# Antibody Fv design against bacterial 6-carboxy-5,6,7,8-tetrahydropterin synthase

Target sequence: MPIVKLNCIVTFAASHFLTKYKGKCENLHGHNYKLVITIEDTVKENGMAIDFKDIKQIAEDKVLKIVDHRHLNDIIDNPSAENLAVWVWDKLKNDLPLIKLTVFETEDYYCEYEGK

Starting Fv, with heavy (H:) and light (L:) chains each numbered sequentially: VH: EVQLQQSGPELVQPGASVKISCKTSGYSYLRRYIHWVKQSHGKSLEWIGGINMVSGVTSYKQSFKDKATLTVDKSSSTAYMELNSLTSEDSAVYYCATYDFLYWGQGTLVTVSA VL: DILLTQSPAILSVSPGERVSFSCRASQSIYINLHWFQQRINGSPRLLIEYADILASGIPSRFSGSGSGTDFTLTINSVESEDIADYYCQQDYSEPYTFGSGTKLEIK

The two are predicted to dock like this:
Amino acid sequence: MPIVKLNCIVTFAASHFLTKYKGKCENLHGHNYKLVITIEDTVKENGMAIDFKDIKQIAEDKVLKIVDHRHLNDIIDNPSAENLAVWVWDKLKNDLPLIKLTVFETEDYYCEYEGK
Amino acid sequence: EVQLQQSGPELVQPGASVKISCKTSGYSYLRRYIHWVKQSHGKSLEWIGGINMVSGVTSYKQSFKDKATLTVDKSSSTAYMELNSLTSEDSAVYYCATYDFLYWGQGTLVTVSA
Amino acid sequence: DILLTQSPAILSVSPGERVSFSCRASQSIYINLHWFQQRINGSPRLLIEYADILASGIPSRFSGSGSGTDFTLTINSVESEDIADYYCQQDYSEPYTFGSGTKLEIK
């Protein structure tokens, strides 16, 4: 049975601030985040791996309902893209066969996390 | 429809072992992890640990590491918890639950009597 | 281990009254606090997840609030079916822990 990598992309809007050097905080920032969820699965005898609708529904139920249009500092300690990636991994790891998460804070800045 | 069906009540002697089952049914991609929870009579809920139903990887509360053993039979989608060296303090209702705690088994009463 | 302290141990109210349940965490758990109802002889039932999100199928008379260390579950008009024990639970860090519970009685 072939093994494939499946990628599901979801987006959300959230605000945060980061704690700077010596404990001072940045100003409040808002971002449109893009989350790329990469899983590995086998193609079954029916020619299909896990349904993309199910991946998206799990992401919506386990991540987006918590973070979308929210202030991330109420959810995650010091919510950098890196810490957000780790947080999302922990929310999804028991529902999906994750191999990677990619978090875009902007079009030009992203973080990849592989569960280490 | 996710359902968790646990094995029936157990009356056991001190020092014995018991193995409780939790059979999962419904859409399998939504139930990749099972928690186990203890509730002694008249007391609160206590997390024992959990198991990934696909990989078999376990996590335990430290106080249960030598008391409980979590396993999975992937072919039947059934999680198991074995409790060893039973004492009266192990008398409780034991629950299995999905990772999000949205779906719970009906509970298994274990009574340890002299 | 993160200790969750619920108070009071027993709430006794009349039907239609507003009631609030308190849960305090021994350290900040951000919004990682969930509320459960357990009726006599029943399994726990998820009411509120992540401090203030109403779980699917739960009546709108239930609500939650708080973040950090102090959390509240509120029933804005108590009904007789709400007679139960109520528990808070954290999943911020392992081991996951539950509060000691608050018993709701109807006069």

Nothing was measured in the laboratory; all structures and effects on binding were computed.

## CDR-H1 and CDR-L1

With H:tyrosine 27 changed to aspartate and L:isoleucine 31 to lysine, predicted binding deteriorated. H:Tyr27 had made no lasting contact, whereas L:Ile31 had packed against target Asp74 and Ile75 and shared a backbone hydrogen bond with Asp74. The variant could not be docked reliably, so neither edit could be singled out. The starting design remained the template.

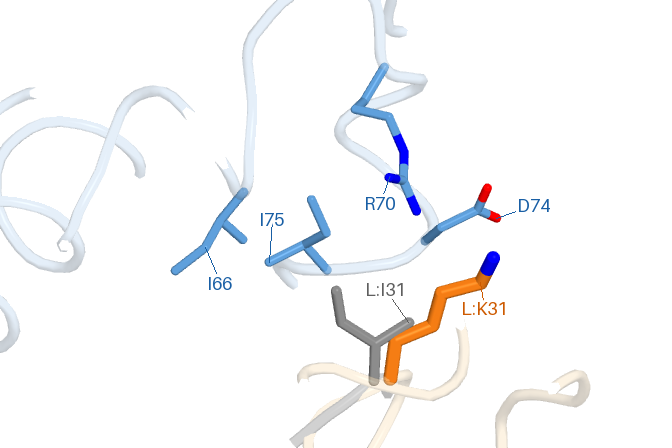
L:isoleucine 31 to lysine near target Asp74 and Ile75, with the old side chain gray, the new one orange and target residues blue. Each close-up shows one of several predicted models, with close polar atoms joined by dashes; the description keeps to bonds found in a majority of the models.

The variant with H:arginine 32 to lysine and L:isoleucine 31 to valine was a weaker predicted hit than the template. H:Arg32 had rested against target Asp95. Both edits were conservative, yet the model again found no convincing placement, which suggested that charge or greasiness alone was not enough at one or both positions.

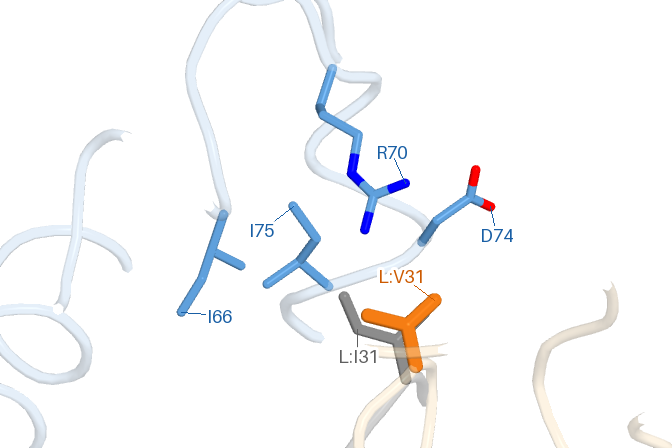
L:isoleucine 31 to valine near target Arg70, Asp74 and Ile75.

Given H:arginine 31 to lysine and L:tyrosine 30 to leucine, computed binding rose. Neither side chain at H:31 held the target steadily. L:Leu30 kept the tyrosine's packing on target Asp74, Ile75 and Ile76, a largely nonpolar fit, but gave up its contact and hydrogen bond with Asp77. L:Tyr92 now hydrogen-bonded to that aspartate instead, and H:Tyr29 to target Asp61. These new bonds may have contributed, and both edits entered the template.

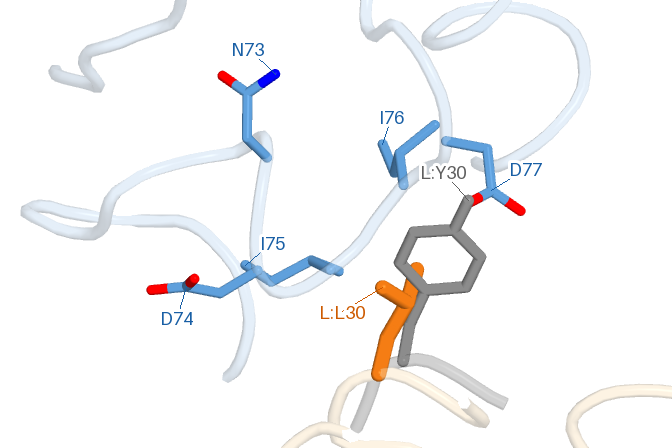
L:tyrosine 30 to leucine beside target Asp74, Ile75, Ile76 and Asp77.

## The target's Lys62, Lys91 and Asp77

The model suggested that H:tyrosine 29 to isoleucine with H:tyrosine 99 to methionine left affinity far lower than before. H:Tyr29 had lain against target Ile58, Lys62 and Asp95 while bonding to Asp61, and H:Tyr99 had only grazed Asp90, Asn94 and Asp95. Losing the ring and hydroxyl of H:Tyr29 was a plausible cause, but the pair was not separated and no trustworthy complex emerged.

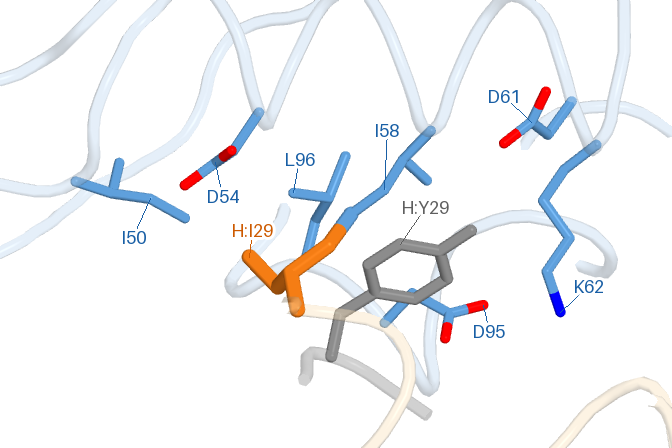
H:tyrosine 29 to isoleucine among target Ile58, Asp61, Lys62 and Asp95.

After L:asparagine 32 to aspartate, predicted binding improved. The asparagine had brushed target Ile75 and Lys91, and the aspartate made no persistent contact, so direct contacts did not explain the gain. Attraction between the new negative charge and nearby Lys91 was one possibility. The edit was carried forward.

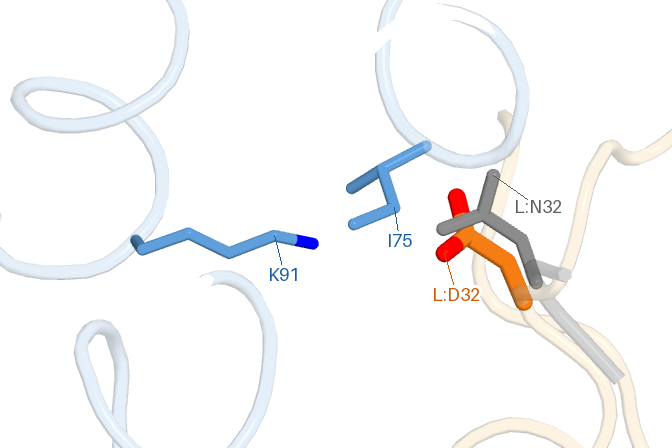
L:asparagine 32 to aspartate near target Ile75 and Lys91.

The variant with L:tyrosine 92 to lysine was modelled as a hit comparable to the template. In CDR-L3, a hydrogen bond to target Asp77 became a salt bridge, while H:Tyr27 lost its packing on target Asp54. Asp77 apparently accepted either polar partner with little net effect, and the tyrosine stayed.

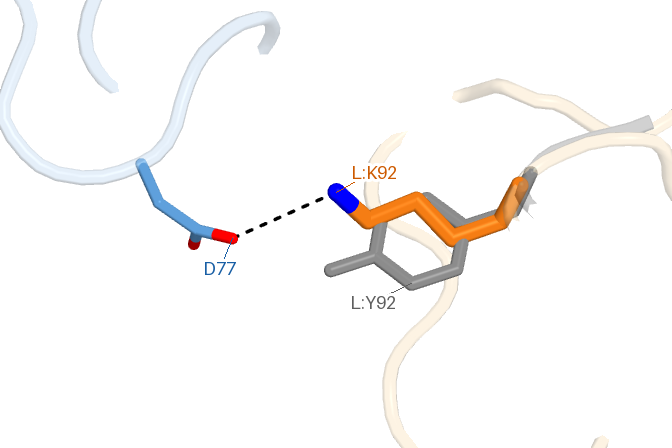
L:tyrosine 92 to lysine opposite target Asp77.

## CDR-H3 and its neighbors

With H:aspartate 100 changed to glycine, computed binding rose sharply. The aspartate had formed a salt bridge with target Lys62, which glycine scarcely reached. However, H:Tyr99 gained a hydrogen bond to target Asp61, H:Tyr29 packed on Asp54 and H:Arg32 on Pro97. Removing the side chain probably let the heavy-chain loops settle into a fit worth more than the ion pair. This variant became the template.

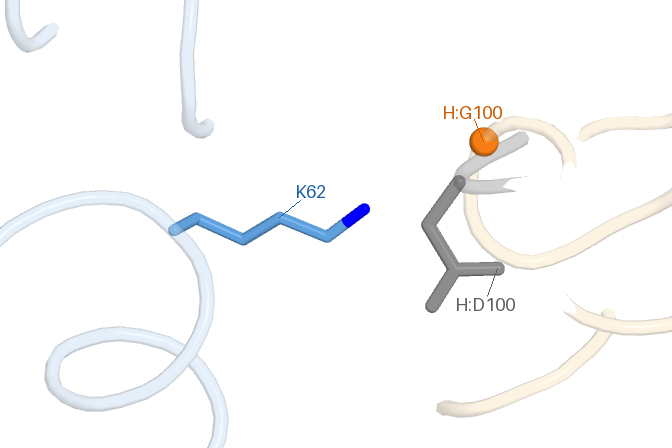
H:aspartate 100 to glycine beside target Lys62.

The model put affinity lower after H:arginine 32 to serine and L:tyrosine 50 to phenylalanine. The arginine had hydrogen-bonded to the backbone of target Asp95 and packed on Asp95 and Pro97; the short serine kept only the Asp95 packing. L:Phe50 still sat on target Ile66, now joined by L:Ile53. The lost reach at H:32 seemed the likelier cause, though the missing hydroxyl at L:50 could not be excluded.

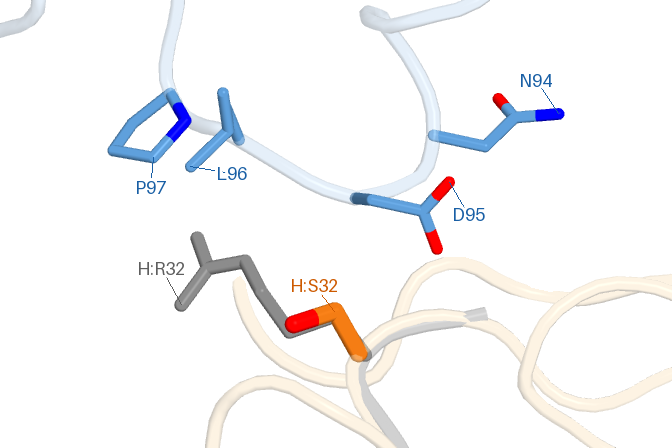
H:arginine 32 to serine near target Asp95, Leu96 and Pro97.

Following H:tyrosine 99 to aspartate and L:tyrosine 50 to arginine, predicted binding deteriorated greatly. H:Tyr99 had spanned target Ile58, Asp61, Lys62 and Asp95. The aspartate paired with Lys62 and touched Asn94, but lost the Asp61 hydrogen bond and lay close to the like-charged Asp95. L:Arg50 still reached target Ile66 but brought a positive charge near Lys91.

H:Tyr29 picked up contacts with Asp61 and Asp95 as it left Asp54, and H:Arg32 came off Asp95 and Pro97. Charge repulsion and lost packing could both have contributed.

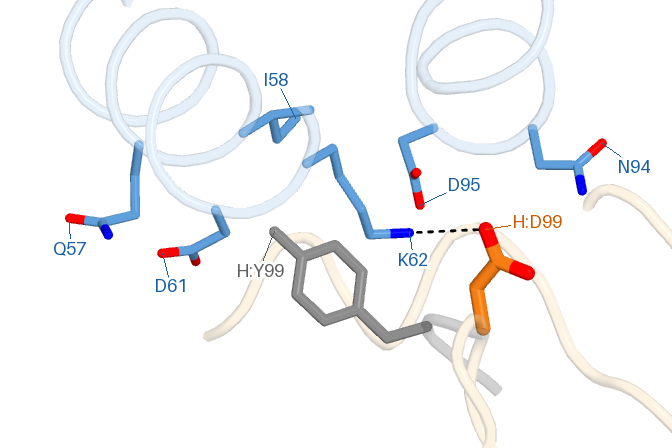
H:tyrosine 99 to aspartate among target Ile58, Asp61, Lys62 and Asp95.

The variant with H:leucine 30 to arginine was a comparable hit to the template in the prediction. The leucine had no stable contact by this stage, and the arginine made a salt bridge with target Asp61. H:Tyr29 shifted from target Ile58 to Ile50, and L:Ile53 gained Ile66. The rearrangement may have offset the new ion pair, and the edit was not kept.

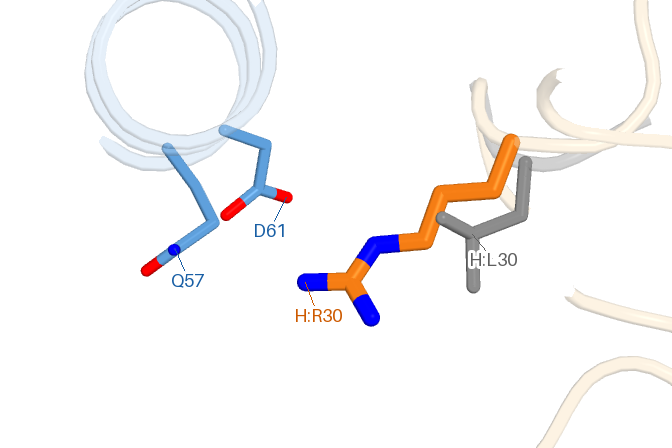
H:leucine 30 to arginine near target Gln57 and Asp61.

## The target's Asp74–Asp77 stretch

Given L:leucine 30 to methionine and L:tyrosine 96 to proline, modelled binding rose. The leucine had been touching only target Ile75 and Ile76, while the longer, flexible methionine covered Asp74 through Asp77. Position L:96 had no steady contact before or after. L:Ile53 moved from target Lys65 to Ile66, and both the L:Asp52 salt bridge to Arg70 and the L:Tyr92 bond to Asp77 disappeared. Broader packing may have outweighed these losses, although proline could have acted through loop shape. Both edits joined the template.

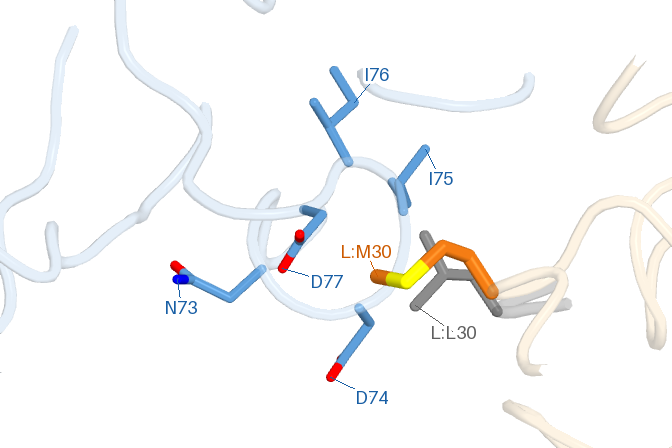
L:leucine 30 to methionine along target Asp74, Ile75, Ile76 and Asp77.

## The target's Ile58–Lys62 face and Asn94

The model suggested that H:tyrosine 99 to tryptophan left affinity much lower than before. The tryptophan packed only on target Asn94, abandoning Ile58, Asp61, Lys62 and Asp95 along with the hydrogen bond. H:Arg32 also lost target Pro97, though L:Asp52 regained Arg70. As a lone edit, this indicated that an aromatic ring was not sufficient; tyrosine's size and hydroxyl probably suited the site.

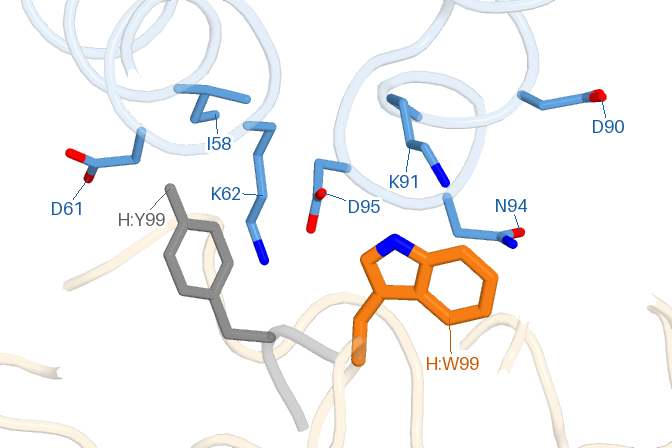
H:tyrosine 99 to tryptophan near target Asp61, Lys62, Asn94 and Asp95.

After H:tyrosine 33 to lysine and H:tyrosine 99 to methionine, predicted binding deteriorated severely. H:Lys33 kept the packing on target Asn94 and added a backbone hydrogen bond to it. H:Met99, however, only skimmed target Lys62 and Asp95, and H:Tyr29 came away from Asp54 and Ile58. Restored contacts from L:Asp52 to Arg70 and L:Ile53 to Lys65 did not compensate. The result fitted a need for H:Tyr99, leaving the lysine's own effect unknown.

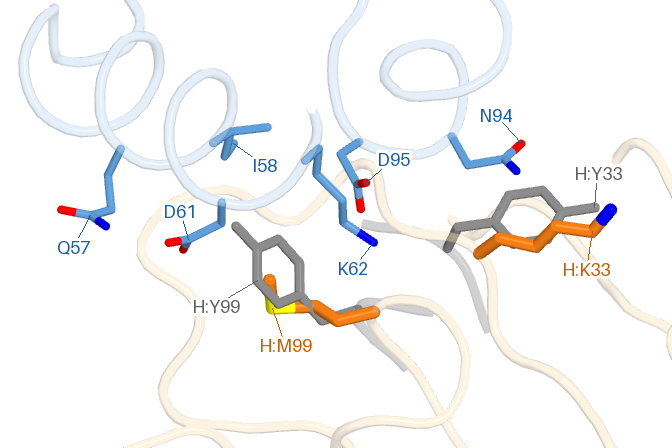
H:tyrosine 99 to methionine and H:tyrosine 33 to lysine near target Ile58, Asp61, Lys62 and Asn94.

## The target's Ile75, Lys91 and Pro97

The variant with L:isoleucine 31 to histidine was a far weaker predicted hit than the template. Isoleucine had packed on target Ile75, whereas the flat, more polar histidine made only glancing contact with Asp74 and Ile75. The L:Asp52 salt bridge to target Arg70 returned without rescuing it. A snug aliphatic fit appeared to matter here, consistent with the earlier lysine and valine variants.

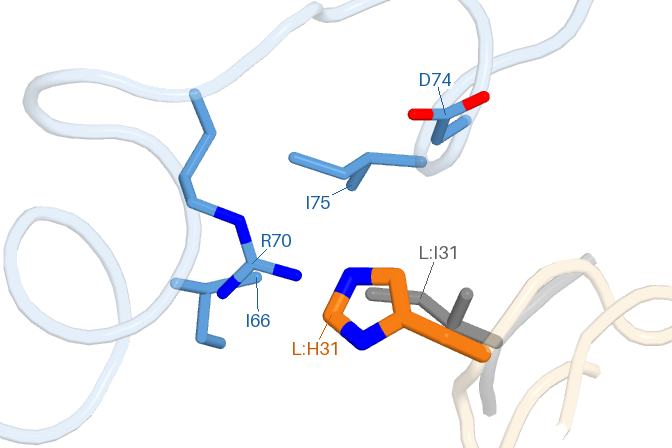
L:isoleucine 31 to histidine near target Asp74 and Ile75.

With H:arginine 32 changed to asparagine and L:aspartate 32 to arginine, computed binding dropped steeply. In the template, H:Arg32 lay along target Asp95, Leu96 and Pro97, and L:Asp32 had by now formed a salt bridge with Lys91. The edits shortened the first side chain and reversed the charge of the second. Either could have been responsible, as the model gave no dependable arrangement to inspect.

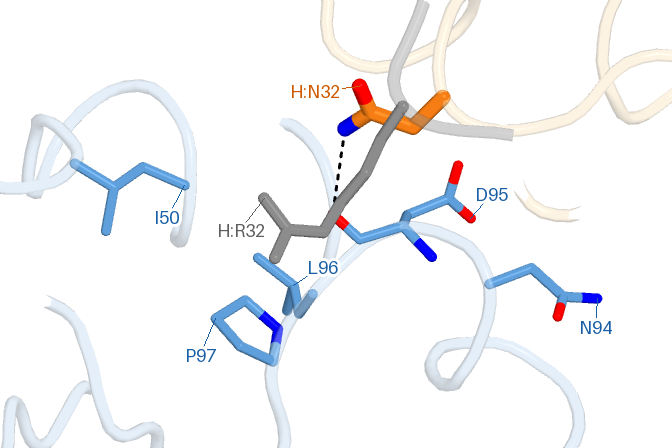
H:arginine 32 to asparagine near target Asp95, Leu96 and Pro97.

## The interface as a whole

The best design was the template established by the L:Met30 and L:Pro96 variant, which also carried H:Lys31, H:Gly100 and L:Asp32. It was predicted to bind far better than the start, with a confidently modelled interface.

Final sequence: VH: EVQLQQSGPELVQPGASVKISCKTSGYSYLKRYIHWVKQSHGKSLEWIGGINMVSGVTSYKQSFKDKATLTVDKSSSTAYMELNSLTSEDSAVYYCATYGFLYWGQGTLVTVSA VL: DILLTQSPAILSVSPGERVSFSCRASQSIMIDLHWFQQRINGSPRLLIEYADILASGIPSRFSGSGSGTDFTLTINSVESEDIADYYCQQDYSEPPTFGSGTKLEIK

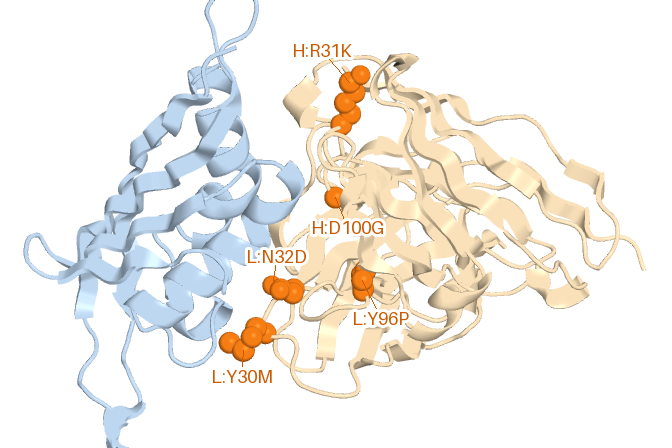
The whole final complex, with the target pale blue, the binder pale orange and side chains that differ from the start as orange spheres.

On the heavy chain, the predictions favored tyrosine at H:99, packed across target Ile58, Asp61, Lys62 and Asp95 and hydrogen-bonded to Asp61, with glycine beside it at H:100. They also favored a long arginine at H:32 along Asp95–Pro97, although its replacements always came with a second edit. H:Tyr29 on Asp54 and Ile58, and H:Tyr33 on Asn94, completed this side.

On the light chain, they favored a flexible nonpolar side chain at L:30 over target Asp74–Asp77, isoleucine at L:31 against Ile75, and a negative charge at L:32 facing Lys91. L:Tyr50 and L:Ile53 covered Ile66, and framework L:Glu49 paired with Lys65.

The predictions argued against replacing H:Tyr99 or L:Ile31 and, less directly, against shortening H:Arg32 or placing like charges near target Lys91 and Asp95. New salt bridges to Asp61 and Asp77 brought no clear gain, and giving one up at Lys62 accompanied the largest predicted improvement, so close packing appeared to matter more to this target than added ion pairs.